The binder covered a largely helical surface of a SAV-6107-like HEPN domain-containing protein from an Actinomycetes bacterium. Leucines and aromatic side chains formed much of this surface, with charged residues and a histidine-bearing loop alongside.

Target sequence: MSSLTAGLLVEAHGLLAYSDAATAGLWPRAAALLARQALEQGLNDFWQVRAPGVEKGTRRSQMLCLRSYADEQLAEEANHTWTALSRACHHHAYELSPTASELKRWMRSVTDVVDSLETNGGKRRSPA

The starting design was a 64-residue minibinder: GPPAYRTFRTTYTDSDGRTATGTYRRPVSAEEAARPPRTMTLTVHDDDDDDDDTQSIVIEVLPP

Predicted structure:
Amino acid sequence: MSSLTAGLLVEAHGLLAYSDAATAGLWPRAAALLARQALEQGLNDFWQVRAPGVEKGTRRSQMLCLRSYADEQLAEEANHTWTALSRACHHHAYELSPTASELKRWMRSVTDVVDSLETNGGKRRSPA
Amino acid sequence: GPPAYRTFRTTYTDSDGRTATGTYRRPVSAEEAARPPRTMTLTVHDDDDDDDDTQSIVIEVLPP
């Protein structure tokens, strides 16, 4: 995992200490944004090695491509985690905010996905 | 010896323009403790639909 990606997750964990901040619900959203950025940085690093240029496409196209460049379980976990974090960083007024426990679980998933991408990034995949 | 700490100040602006600012301290390595103060800015623009959905985070690493 790159130092940038790891640093984003450290800062995301730090923001969870604000769970009682004066502005209700904003700190969980900020943590989710940092965690999603960490995941996106890990994806960018993967694409720059395996298929330069894919990182310039839409999130949807990247997740579809990932099924071909990594195993299906990893691609599904990456997409699921990205989707959960995106919902968390967009919602506020009339939907439930994520709990600190949910965010920590998603941050662990980001770590696992990025570590697996680095392993699969070193392993050449044959074209179908 | 005791761990070194640094103070971080974070300003978050959500897509509705609501802003939160807070500080926290965490332990840092000796190398991080010696680094000069710095600022990291993240601006994220989510436009999967036609609506402009911009969020920002500014993280300031304050002097020791």

Its four strands met the target's hydrophobic Y18, L26, W27, L33 and L34, while salt bridges reached target E11, R36 and R59. Each new design was made from the working design, the best so far, and compared with it. All structures and outcomes here were computed, and none was measured in an experiment.

## Design 1: V44→A

The binder carrying V44→A was predicted to underperform the working design. In the third strand, valine had rested against target L33. Alanine still reached that leucine, but probably covered it less fully with its lone methyl group. The mutation was dropped.

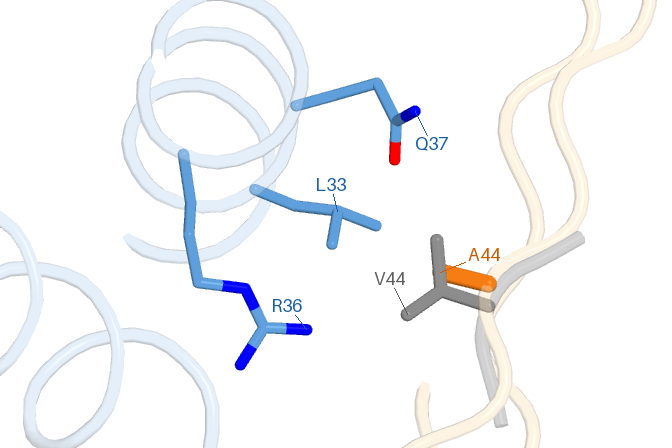
V44→A beside target L33, R36 and Q37, with the old side chain in gray, the new one in orange and target residues in blue. Each close-up shows one of several predicted models, with close polar atoms joined by dashes; the text follows the consensus of the predictions, so the two can differ.

## Design 2: A20→L

What A20→L produced was weaker predicted binding. The second-strand alanine had nestled against target T23, L26 and W27, whereas leucine kept only L26, and contacts shifted elsewhere. The larger side chain may have fitted poorly where the strand ran close to the target. Alanine stayed.

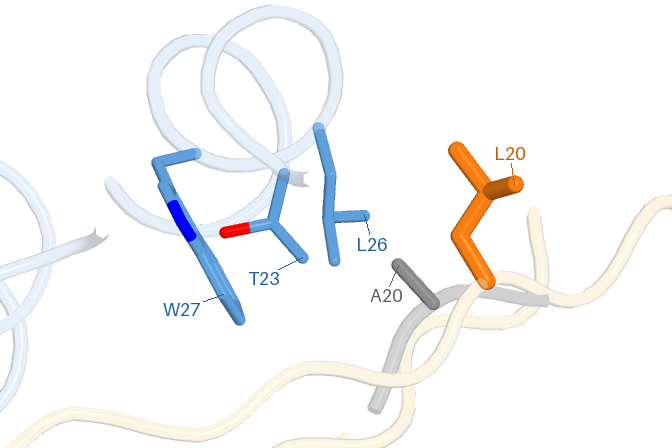
A20→L with target T23, L26 and W27.

## Design 3: Y12→K, T23→V and D53→E

For Y12→K, T23→V and D53→E, the model expected binding to fall. Lysine touched the same target residues as the first-strand tyrosine, L26, R29 and A30, but brought a positive charge close to R29. The backbone hydrogen bond from binder position 23 to target Y18 disappeared as the pose shifted, while position 53 remained marginal. Repulsion was a plausible cause, though not an isolated one, and the set was discarded.

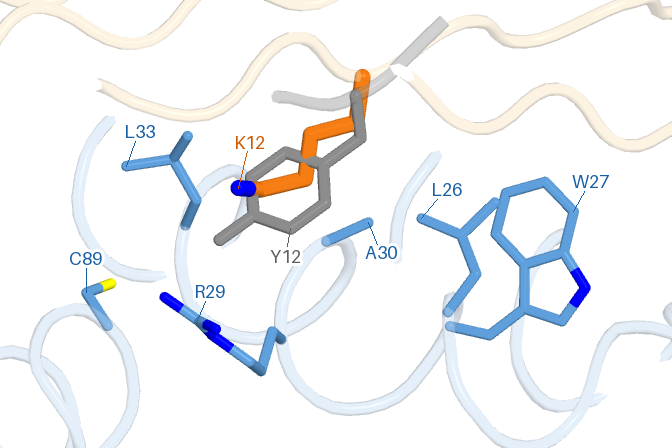
Y12→K among target L26, W27, R29 and A30.

## Design 4: R18→T, D46→S and Q55→W

With R18→T, D46→S and Q55→W, the binder fell far short of the working design in predicted binding. Third-strand D46 had formed a salt bridge with target R36 and a hydrogen bond with H90, and serine kept neither. Tryptophan lay against target C89 and H90 but lacked glutamine's hydrogen bond to the C89 backbone. Threonine lost touch with target L26, and the pose moved. The missing polar bonds probably mattered, and none of the mutations was kept.

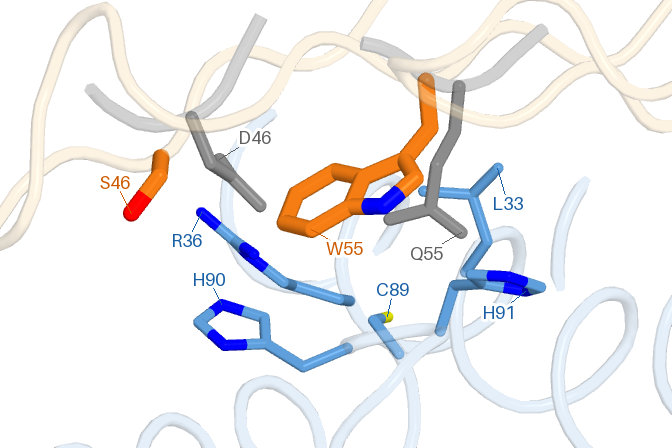
Q55→W and D46→S near target L33, R36, C89 and H90.

## Design 5: D14→N, R18→L and G22→A

D14→N, R18→L and G22→A left predicted binding about the same. Binder positions 14 and 18 loosened their hold on target L26. Position 22 lost its backbone hydrogen bond to target Y18, while binder Y24 gained contact with target L15 and S19. Gains and losses may have balanced, and the working design was unchanged.

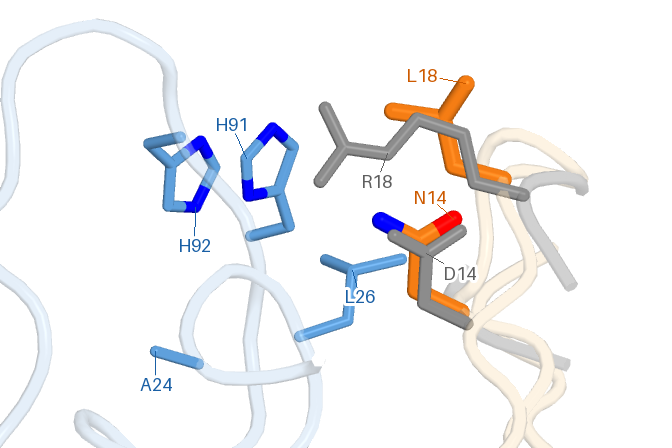
R18→L and D14→N near target L26 and H91.

## Design 6: Y24→H

For Y24→H, binding was expected to drop. This second-strand tyrosine had lain against target G14 and Y18 and hydrogen-bonded to E11. Histidine retained Y18, adding a backbone hydrogen bond there, but lost the other two partners. Its smaller, more polar ring apparently spanned less of the helix, so tyrosine stayed.

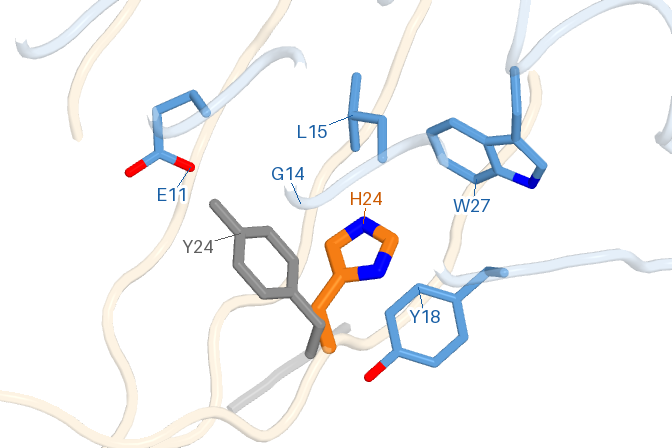
Y24→H beside target E11, G14, L15 and Y18.

## Design 7: D14→Q, Y24→N and R26→K

The binder bearing D14→Q, Y24→N and R26→K was predicted to bind far less well than the working design. Asparagine touched only Y18 of the tyrosine's target partners. Lysine preserved the salt bridge to target E11 but lost arginine's contact with V10, and glutamine still met target L26. Thinner coverage of the helix bearing E11 offered a likely explanation for the combined loss, and the set was dropped.

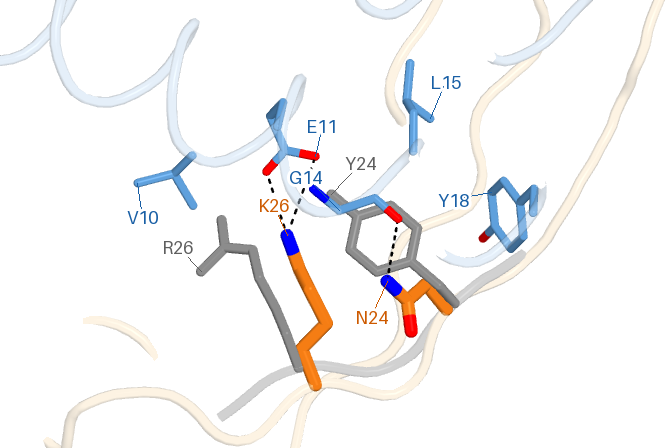
Y24→N and R26→K along target V10, E11, G14 and Y18.

## Design 8: T19→L, Y24→L and Q55→D

What T19→L, Y24→L and Q55→D produced was much weaker predicted binding. The model could not place the binder reliably, so new contacts could not be read. Binder T19 had only grazed the target, making the loss of the Y24 ring and of Q55, with its bond to target C89, the likelier causes. All three were discarded.

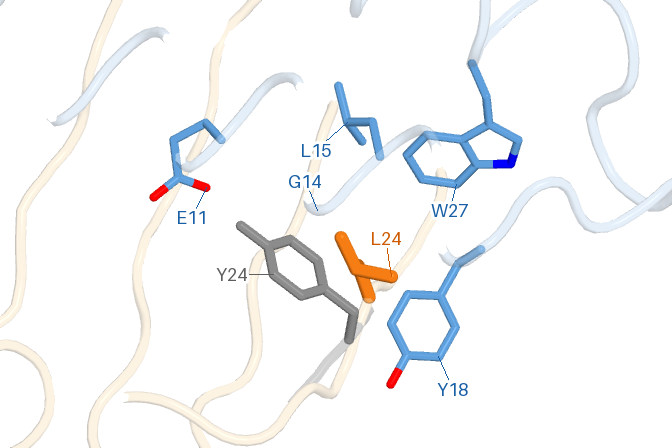
Y24→L with target E11, G14, L15 and Y18.

## Design 9: T10→A

For T10→A, the model expected binding to rise. The first-strand threonine had touched target L15 and W27. Alanine kept W27, and binder Y24 took up contact with L15, although several contacts elsewhere faded. Removing a branched, polar side chain may have let the sheet settle more comfortably on this hydrophobic patch. This became the working design.

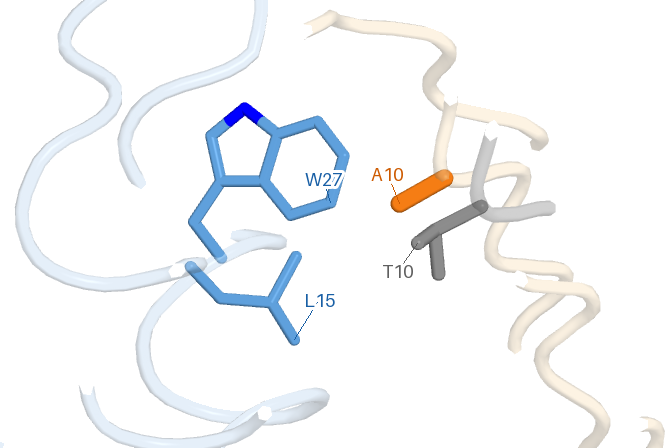
T10→A next to target L15 and W27.

## Design 10: F8→V, D14→L and M40→R

Carrying F8→V, D14→L and M40→R, the binder roughly matched the working design in predicted binding. Leucine gave up the salt bridge that D14 now made with target R29, and arginine abandoned methionine's contacts with target L8 and E11. Position 8 stayed peripheral. New contacts, including a hydrogen bond from binder Y12 to target R29, may have compensated. The mutations were not carried forward.

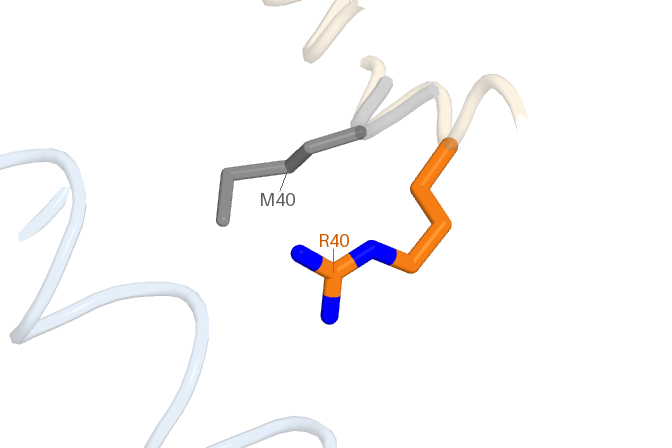
M40→R, with the old binder laid onto the new pose and no target residue close enough to be drawn.

## Design 11: S15→D, G22→L and D53→V

S15→D, G22→L and D53→V yielded tighter predicted binding. In a binder loop, serine had made no lasting contact, whereas aspartate met target H90 and H91 and hydrogen-bonded to the H91 backbone. In the second strand, leucine reached target S19 and W27, where glycine had merely brushed Y18 and W27. Valine surrendered the hydrogen bond from D53 to target H90. The added hydrophobic cover and loop contact could both have helped, but their shares were unresolved. All three mutations entered the working design.

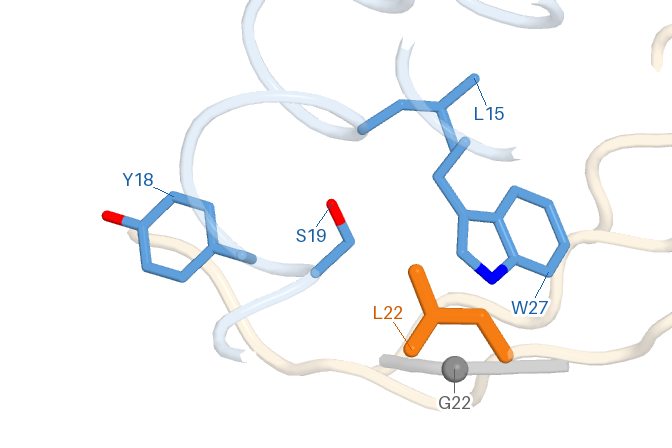
G22→L among target L15, Y18, S19 and W27.

## Design 12: L22→F

For L22→F, predicted binding declined. Phenylalanine kept target W27, lost S19 and spread across L15, Y18, T23, L26 and A30. However, binder Y12 lost target W27, and binder D15 lost its bond to the H91 backbone. The ring may have been bulky enough to disturb its neighbors despite touching more of the target. Leucine was retained.

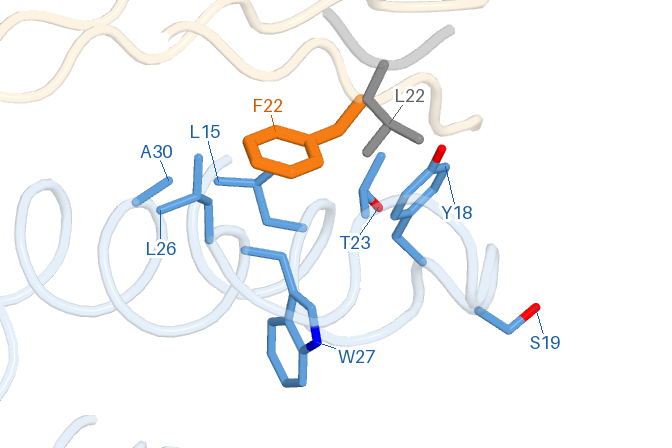
L22→F surrounded by target L15, Y18, T23, L26, W27 and A30.

## Design 13: D14→W, L42→F and D46→E

The binder with D14→W, L42→F and D46→E was predicted to trail the working design by a wide margin. Tryptophan forfeited the salt bridge to target R29. In the third strand, phenylalanine kept target L34 but traded L33 and Q37 for L8. Glutamate still paired with target R36 yet lost H90, suggesting that length mattered as well as charge. No single mutation could be blamed, and the set was dropped.

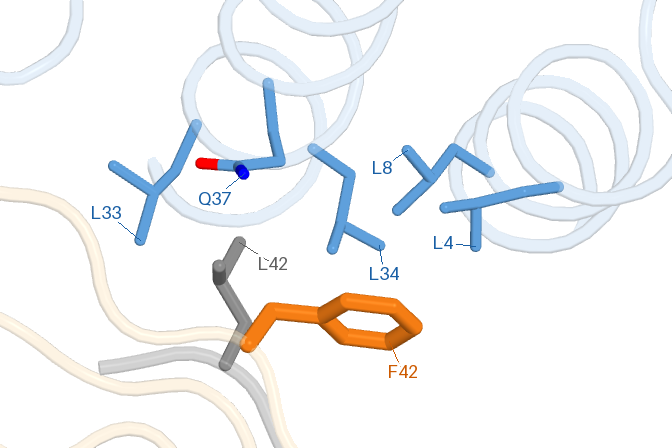
L42→F near target L8, L33, L34 and Q37.

## Design 14: F8→Y, Y12→L and Y24→K

What F8→Y, Y12→L and Y24→K gave was far weaker predicted binding, with no dependable placement on the target. Binder F8 had scarcely been involved, but Y12 had covered target L26, W27, R29 and A30, and Y24 had covered G14, L15 and Y18. Losing both broad rings probably removed much of the support for the pose. The working design stood.

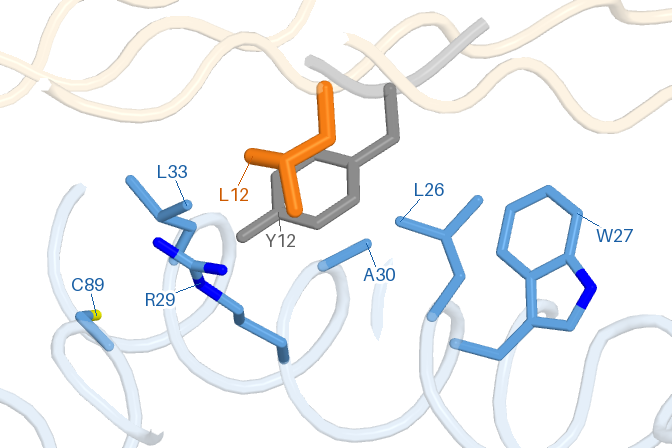
Y12→L with target L26, W27, R29 and A30.

## Design 15: A20→M

For A20→M, the model expected binding to weaken. Alanine had sat against target L26, whereas methionine only skimmed L26 and W27. As with leucine earlier, a longer side chain seemed to find too little room, and alanine stayed.

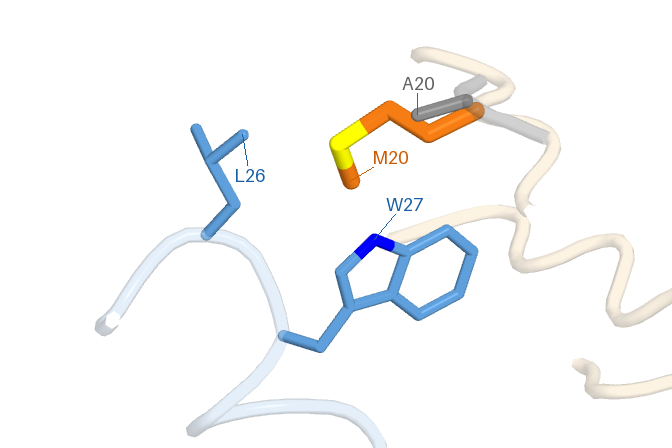
A20→M beside target L26 and W27.

## Design 16: R35→Q

The binder carrying R35→Q was predicted to bind about as well as the working design. Neither side chain at this loop position held any persistent contact with the target, which probably explained the indifference. The mutation was not adopted.

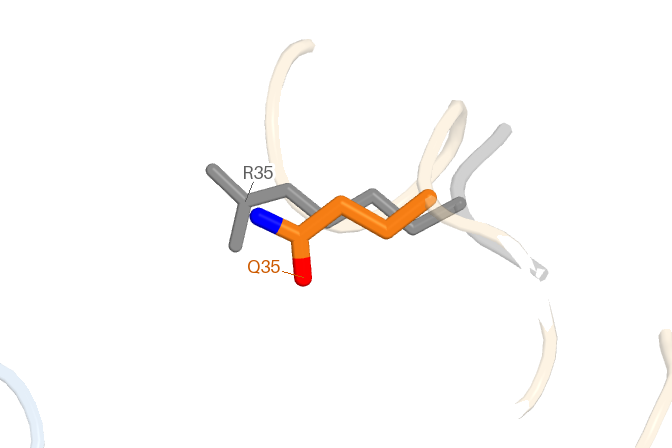
R35→Q, with no target residue close enough to be drawn.

## What the target favored

The best binder was design 11, combining T10→A, S15→D, G22→L and D53→V. It had a confidently modelled interface and was predicted to bind far better than the starting design.

Final sequence: GPPAYRTFRATYTDDDGRTATLTYRRPVSAEEAARPPRTMTLTVHDDDDDDDVTQSIVIEVLPP

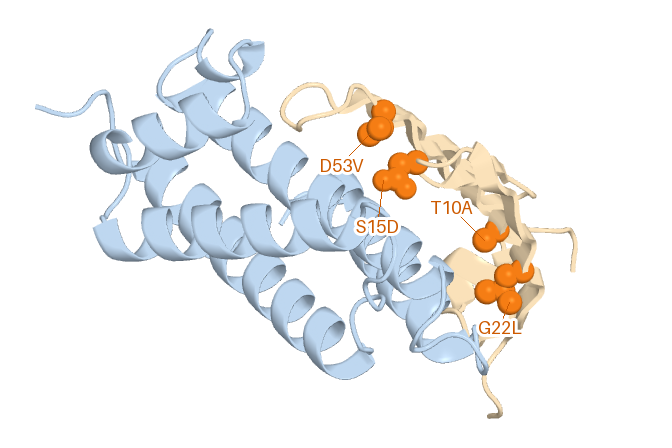
The whole final complex, with the target in pale blue, the binder in pale orange and side chains that differ from the start as orange spheres.

The predictions favored a hydrophobic center with carefully sized side chains. Binder Y24 covered target G14, L15 and Y18, and binder Y12 covered L26, W27, R29 and A30. Every design replacing either tyrosine fared worse, although only Y24→H was tested alone. Alanine suited binder positions 10 and 20, facing target W27 and L26. Leucine was preferred to phenylalanine at 22, and valine to alanine at 44, which joined binder L42 and I57 over target L33 and L34.

Around that center, the favored design paired binder R26 with target E11, D46 with target R36 and H90, Q55 with the target C89 backbone, and D15 with target H91. Support for these polar partners came from combined mutations and was less certain. The predictions argued against bulk at position 20, an aromatic ring at 22 and smaller side chains at 24 or 44, and more tentatively against a positive charge at 12 or a change of length or charge at 46.